# Editing an antibody Fv against a YhcH/YjgK/YiaL family protein

The target, a YhcH/YjgK/YiaL family protein from Fulvivirgaceae: MITGNLRDIDYYRSVIPYTAEISAFVQRNELPAVGEWLQISDSLRVIRLQDYNRTSDLLETHRKNYDLHVTLKGVDVMRSCQGFDRTTQTMNYDADKDYALYAGVPDAVTKLHANEFAFILPHEPHRNEFGEEGTEKLVFKILV

The starting Fv: VH: QVQLQESGAEVMKPGASVKISCKATGYFFTTILMEWMKQRPGGGLEYIGEILTNGDYSYYNEKFKGKATFTADTSSNTAYMQLSSLTSEDSAVYYCARKDLDNDYWGQGTTLTVSS VL: DIELTQSPATLSVTPGDSVSLSCRASQSVSNYLHWYQQKSHEPPRLLIKYASTLQSGIPSRFSGSGSGTDFTLSINSVETEDFGMYFCGQRSTIPVTFGGGTKLEIK

Folding the sequences together gives this model.
């Protein structure tokens, strides 16, 4: 998981795919409706989320997409695990929804304030822990 | 405070080229997405295109391909638009603009007059 | 390109009148339709964003409605400072496009 400030996102262009398109999208500031997906390009889509909470103790991974989480307002709290050897898969990979689930004790907490981001590799176990009331974020799905 | 300052008015002859600048100050991003607009007298606004000031991204409206060329100086966060092969149809006010969640930011406008 | 058609081209009104300005898109722009006011020798000023959200600092006599292809800007009880040009602009699809404008003038 790579974290940073959105103001400097263009410095990450060698590691975050489509950084220029993401930067241009964020700066245009034409956000989707809360809960609705917006297709930006063939390889890039985004959803806007508000007032979300953890729905399970399970960690998720992806195979088809990188995640880029961008906090718009409030504080987004995420949990993750840096090693697969501390997790047990509890669900077969769902290719339609691009996820698998793992049981395990997360060993990292990430707090993302307004204008901060987290870039998550497909196989990294992670979950939303909670957003404070009034918290909003964007989640970009970036095709591998 | 975010502010966009454009270069001054220009009077040009047909066939010449002109370069209009837009300096951004008070911005959040280290690299700025800058939009360019054209407005002829009594007319509506036309979108020319946009540039990221690090040069990694630009988009030109098809109508302005070959007419407009965007460049930028990242260190000063200044965007430039060059207009080539000027004709009387290029006489207009040109705006740089930047949008965010709370506000639009527009330059004061650069008036270009192309006269024979 | 998405064409925006504004009507009427000109509205001549007396201060205190209420008016509505129309903007019609050639295809759906969802709610990515914004309204701007422009006075002589000034850049445009954002009035309404996302079809119906009043911009901070704009008087409450301005309101917007619509979605998809049909949009309306309403001004309740026009004041003398409201005379000028009004544009709609869509930002759903690049290139960004604008309507031809409606001139609000004193009668």
């Amino acid at each position: 998981m790579i974290t940073g400030n959105l103001r400097d996102i263009d410095y990450y262009r060698s590691v975050i795919p489509y950084t220029a398109e993401i930067s241009a999208f964020v700066q245009r500031n034409e956000l989707p409706a809360v809960g609705e997906w917006l297709q930006i390009s063939d390889s890039l889509r985004v959803i806007r989320l508000q007032d979300y909470n953890r729905t399970s103790d399970l960690l998720e991974t992806h195979r088809k997409n990188y995640d880029l989480h961008v906090t718009l307002k409030g504080v987004d709290v995420m949990r993750s695990c840096q090693g697969f050897d501390r997790t047990t898969q509890t669900m077969n990979y769902d290719a339609d929804k691009d996820y698998a689930l793992y049981a395990g004790v997360p060993d990292a907490v990430t707090k993302l304030h307004a204008n901060e981001f987290a870039f998550i590799l497909p196989h990294e176990p992670h979950r939303n822990e909670f957003g404070e009331e009034g918290t909003e974020k964007l989640v970009f799905k970036i095709l591998v | 405070q975010v502010q966009l300052q454009e270069s001054g008015a220009e009077v040009m002859k047909p066939g010449a080229s002109v370069k209009i600048s837009c300096k951004a100050t008070g911005y959040f991003f280290t690299t700025i997405l800058m939009e360019w607009m054209k407005q002829r007298p009594g007319g509506g606004l036309e979108y020319i295109g946009e540039i990221l000031t690090n040069g990694d991204y630009s988009y030109y409206n098809e109508k302005f391909k070959g007419k407009a060329t965007f460049t930028a100086d990242t260190s000063s966060n200044t965007a430039y638009m060059q207009l080539s092969s000027l004709t009387s149809e290029d006489s207009a006010v040109y705006y740089c603009a930047r949008k965010d969640l709370d506000n639009d930011y527009w330059g004061q406008g650069t008036t270009l007059t192309v006269s024979s | 390109d998405i064409e925006l058609t504004q009507s009427p081209a000109t509205l001549s009104v007396t201060p205190g009148d209420s008016v509505s300005l129309s903007c019609r898109a050639s295809q759906s722009v969802s709610n990515y339709l914004h309204w701007y006011q422009q006075k002589s020798h000034e850049p445009p000023r954002l009035l309404i964003k996302y079809a119906s959200t009043l911009q901070s600092g704009i008087p409450s006599r301005f309101s917007g409605s619509g979605s998809g292809t049909d949009f309306t800007l309403s001004i309740n009880s026009v004041e003398t400072e409201d005379f000028g040009m009004y544009f709609c602009g869509q930002r759903s699809t690049i290139p960004v496009t604008f309507g031809g404008g409606t001139k609000l003038e004193i009668k």

The site comprised a helical stretch of the target (A20 to R28), the following loop (N29 to P32), a segment from N5 to R13, and the strand residue N115. Binder residues are marked HC (heavy chain) or LC (light chain) and numbered sequentially along each chain; unmarked residues belong to the target. Every structure was predicted, and every judgement about binding rests on those predictions rather than on measurement.

## 1. HC D56R and LC I94E

HC D56, in CDR-H2, formed a salt bridge with R13, while LC I94, in CDR-L3, grazed R28. The model judged this variant far less likely to bind than the starting design. No reliable pose emerged. Placing arginine opposite R13 plausibly turned attraction into repulsion, although the LC edit may have contributed.

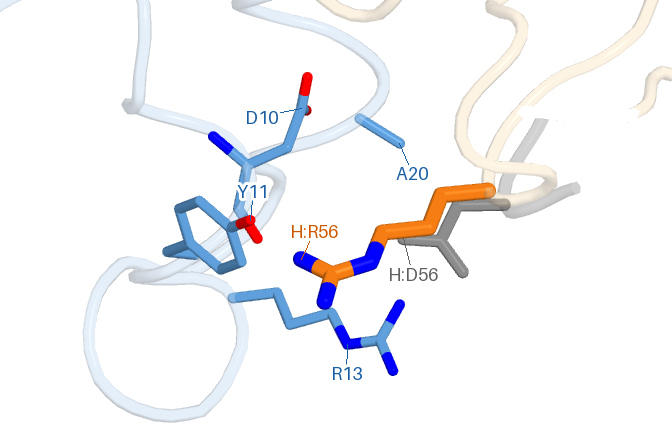
HC D56R laid onto the earlier pose near D10, Y11, R13 and A20, with the old side chain gray, the new one orange and target residues blue. Each close-up shows one of several predicted models, with close polar atoms joined by dashes; only those that persist from model to model count as bonds in the text.

## 2. HC F29I and LC R91T

HC F29, in CDR-H1, packed against L6, R7, V26 and Q27, and LC R91, in CDR-L3, made a salt bridge with E30. The predicted chance of binding fell steeply. The complex could not be placed with confidence; losing either the broad aromatic surface or the charge pair could explain this.

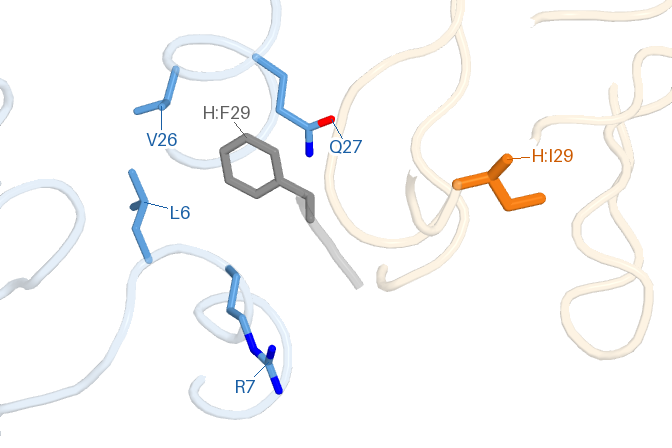
HC F29I on the earlier pose, with L6, R7, V26 and Q27.

## 3. LC Y50W/R91K

LC Y50, in CDR-L2, hydrogen-bonded to the backbone of N29, and LC R91 paired with neighbouring E30. By the model, binding became much less likely, and the pose was uncertain. Tryptophan lacks tyrosine's hydroxyl, while lysine keeps arginine's charge but not its flat, multi-donor tip, so either may have fitted this loop poorly.

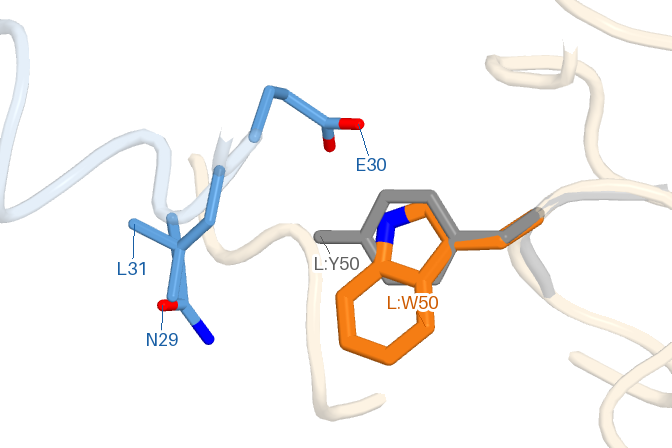
LC Y50W on the earlier pose, with N29, E30 and L31.

## 4. HC F28T/T31S

Within CDR-H1, HC F28 lay against R7 and N115, while HC T31 packed against D10 and made a backbone hydrogen bond to Q27. This variant was predicted to be about as likely to bind as the start, which remained the running best.

HC T28 only brushed R7, but HC S31 kept the Q27 bond and added one to D10. Hydrogen bonds also appeared from HC T30 to D8 and HC N54 to D10. These polar gains may have offset the lost packing.

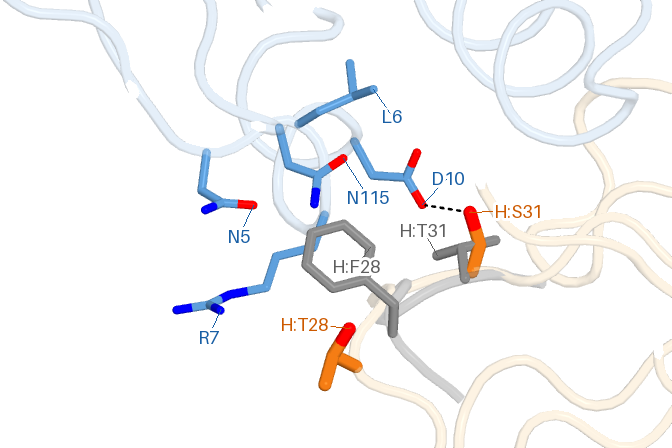
HC F28T/T31S with N5, L6, R7, D10 and N115.

## 5. HC E50Y and LC Y50V

HC E50, in CDR-H2, formed a salt bridge with R28, and LC Y50 bonded to the N29 backbone. The model rated binding far less likely and found no dependable pose. Tyrosine cannot balance arginine's charge, and valine's side chain cannot hydrogen-bond, so either edit could have been responsible.

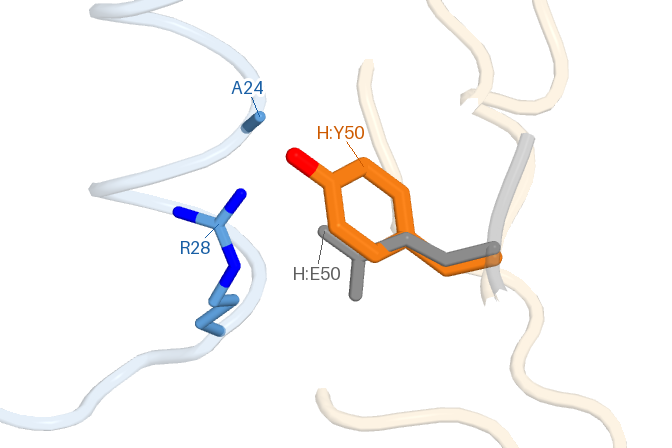
HC E50Y on the earlier pose, with A24 and R28.

## 6. HC F28D/L101S

HC F28 contacted R7 and N115, and HC L101, in CDR-H3, rested against N29. Binding was predicted to be much less likely, with no settled placement. Since variant 4 had tolerated losing the HC F28 ring, the cause may have been the new charge or the loss of leucine's bulk.

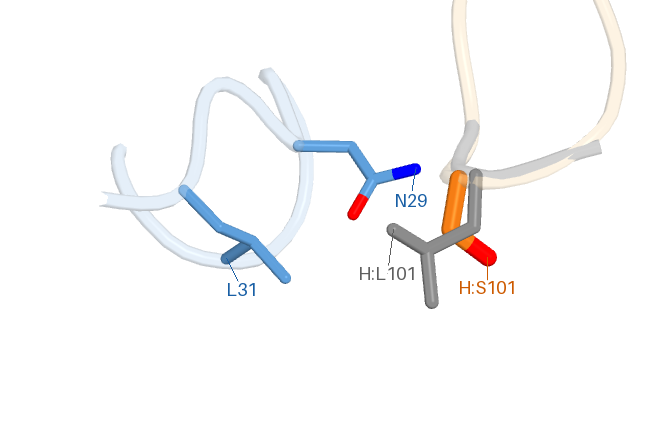
HC L101S on the earlier pose, with N29 and L31.

## 7. HC F29Y and LC I94R

HC F29 lay among L6, R7, V26 and Q27, and LC I94 lightly touched R28. The model found this variant more likely to bind, and it became the running best.

HC Y29 packed against only L6 and Q27, and LC R94 brought a like charge close to R28. The contacts do not explain the gain, and neither edit can be credited alone.

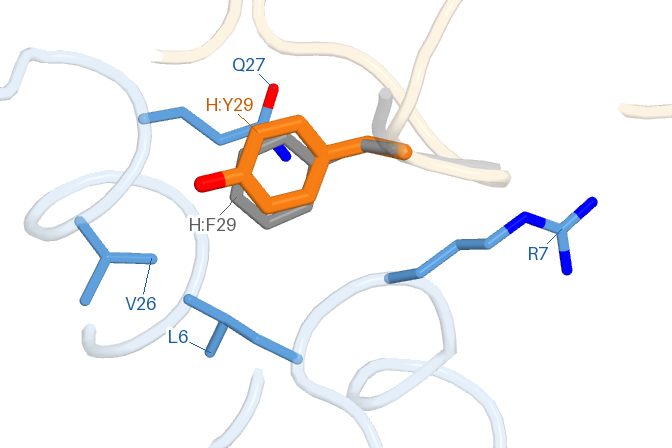
HC F29Y with L6, R7, V26 and Q27.

## 8. HC L33I and LC Y32L

HC L33 packed against A24, Q27 and R28 and made a backbone hydrogen bond to Q27. LC Y32, in CDR-L1, covered E30 and L31 and bonded to the L31 backbone. Against the running best, the modelled likelihood of binding dropped sharply, and no pose was convincing. Isoleucine's earlier branch may have crowded the helix, while leucine offered neither tyrosine's ring nor its hydroxyl.

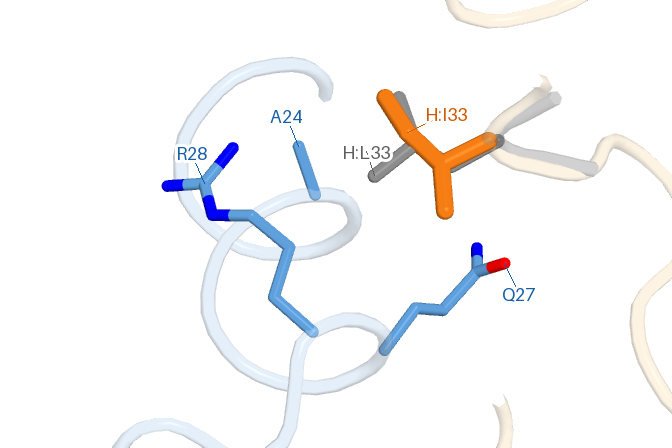
HC L33I with A24, Q27 and R28.

## 9. HC T31V/I32L

HC T31 contacted D10 and bonded through its backbone to Q27, which HC I32 only skimmed. The prediction shifted towards binding, and both edits were carried forward.

HC V31 and HC L32 made the same contacts as their predecessors, leaving the gain unexplained. Valine has threonine's shape without its hydroxyl, so that group appeared dispensable here.

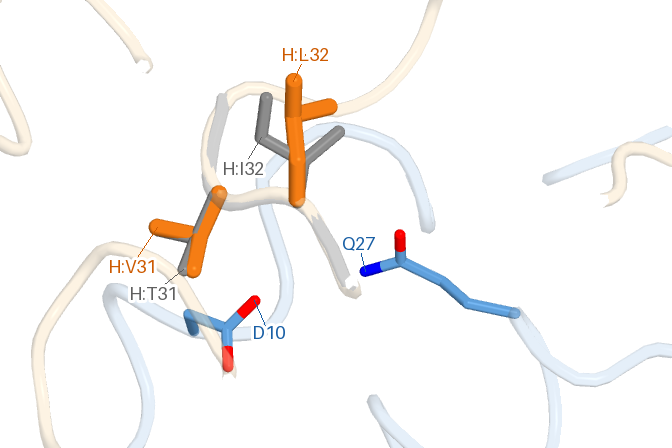
HC T31V/I32L with D10 and Q27.

## 10. HC Y57I and LC Y50G

HC Y57, in CDR-H2, packed against A24 and hydrogen-bonded to R28, while LC Y50 bonded to the N29 backbone. By the model, this variant was less likely to bind than the running best.

HC I57 lay against A20 and E21 instead, and LC G50 made no lasting contact. HC N54 gained a hydrogen bond to D10, while HC D56 packed against A20 and approached the like-charged D10. The new contacts apparently did not make up for both tyrosines.

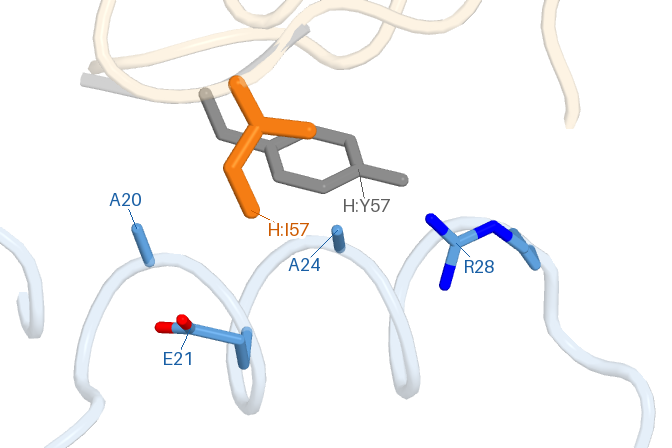
HC Y57I with A20, E21, A24 and R28.

## 11. HC V31G/L32E

HC V31 touched D10 and made the backbone bond to Q27, and HC L32 had marginal contact with Q27. The model considered binding far less likely and gave no trustworthy pose. Glycine's flexibility, or a charge in place of leucine, may have unsettled CDR-H1.

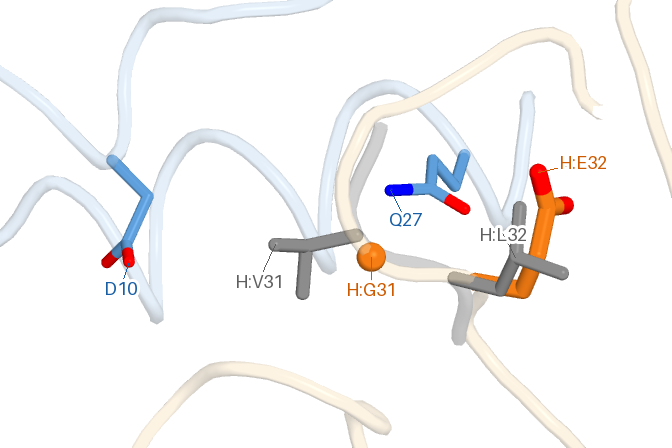
HC V31G/L32E on the earlier pose, with D10 and Q27.

## 12. HC D102G and LC P95T

HC D102, in CDR-H3, just reached N29, and LC P95, in CDR-L3, had no persistent target contact. Predicted binding became more likely, making this the running best.

Neither new residue added a contact, and a backbone hydrogen bond from HC L101 to N29 was lost. The contacts offer no explanation, although both edits could have given their loops more freedom.

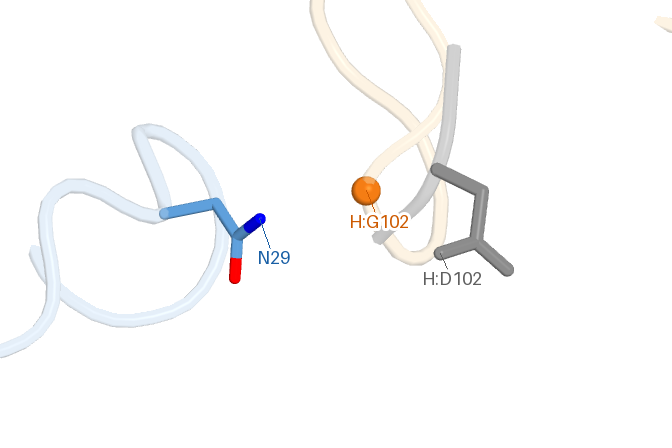
HC D102G with N29.

## 13. HC Y29S and LC Y50L

HC Y29 packed against L6 and Q27, while LC Y50 bonded to the N29 backbone and now also lay against E30. The variant was much less likely to bind, according to the model.

HC S29 contacted R7 instead, and LC L50 scarcely reached E30. HC F28 lost its packing against R7 and N115, and HC T30 its backbone-to-backbone bond with R7. HC L52 gained contact with A24 and HC N54 a bond to D10, while HC D56 neared that like charge. The pattern suggests that CDR-H1 shifted without its aromatic support, though the LC edit may share responsibility.

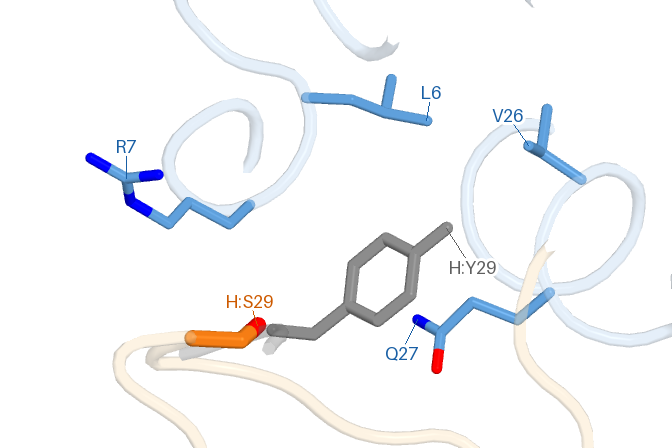
HC Y29S with L6, R7, V26 and Q27.

## 14. HC F28Y/L33F

HC F28 lay against R7 and N115, and HC L33 against A24, Q27 and R28. The modelled prospect of binding declined steeply, with the pose unresolved. Phenylalanine may have been too bulky against the helix, but the added hydroxyl at HC 28 was not tested separately.

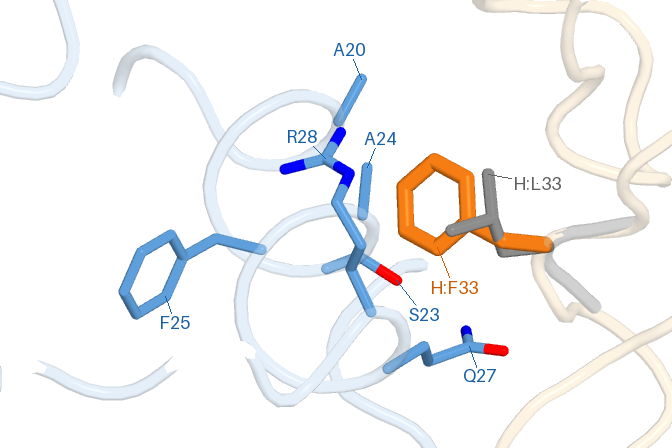
HC L33F on the earlier pose, with A20, S23, A24, F25, Q27 and R28.

## 15. HC L33Q/E50Q

Both residues met R28, HC L33 through packing and HC E50 through a salt bridge. The model made this variant far less likely to bind and could not place it reliably. The glutamines probably weakened the hydrophobic contact, the charge pairing, or both.

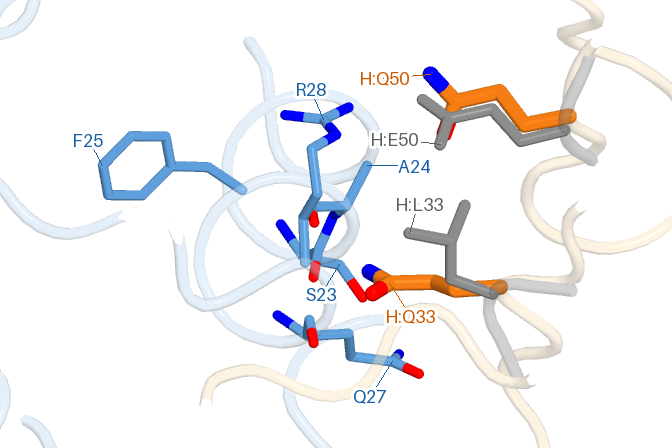
HC L33Q/E50Q on the earlier pose, with S23, A24, F25, Q27 and R28.

## The final design and the preferences of the site

Variant 12 was the overall best, combining HC F29Y/T31V/I32L/D102G with LC I94R/P95T. It had a confidently modelled interface and was predicted to be far more likely to bind than the start.

Its sequence: VH: QVQLQESGAEVMKPGASVKISCKATGYFYTVLLMEWMKQRPGGGLEYIGEILTNGDYSYYNEKFKGKATFTADTSSNTAYMQLSSLTSEDSAVYYCARKDLGNDYWGQGTTLTVSS VL: DIELTQSPATLSVTPGDSVSLSCRASQSVSNYLHWYQQKSHEPPRLLIKYASTLQSGIPSRFSGSGSGTDFTLSINSVETEDFGMYFCGQRSTRTVTFGGGTKLEIK

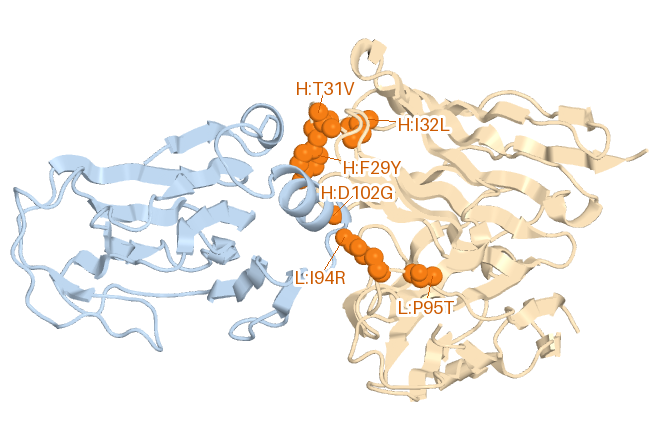
The final complex, with the target pale blue, the binder pale orange and side chains differing from the start as orange spheres.

Because edits came in pairs, preferences at single positions remain inferences. The predictions favored complementary charges: HC E50 opposite R28, HC D56 opposite R13, and LC R91 opposite E30, which HC K99 and LC H34 also engaged. They favored an aromatic residue at HC 29 against L6 and Q27, leucine at HC 33 against the helix, and hydrogen-bonding tyrosines at HC 57, LC 32 and LC 50. CDR-H1 also supplied backbone bonds to R7 and Q27.

Gains came from conservative CDR-H1 edits and changes at the interface's margins, while HC 28 and 31 together tolerated small, uncharged polar residues. The predictions argued against removing or reversing the salt bridges, replacing those tyrosines, reshaping HC L33 even to isoleucine, or introducing glycine and acidic residues into CDR-H1.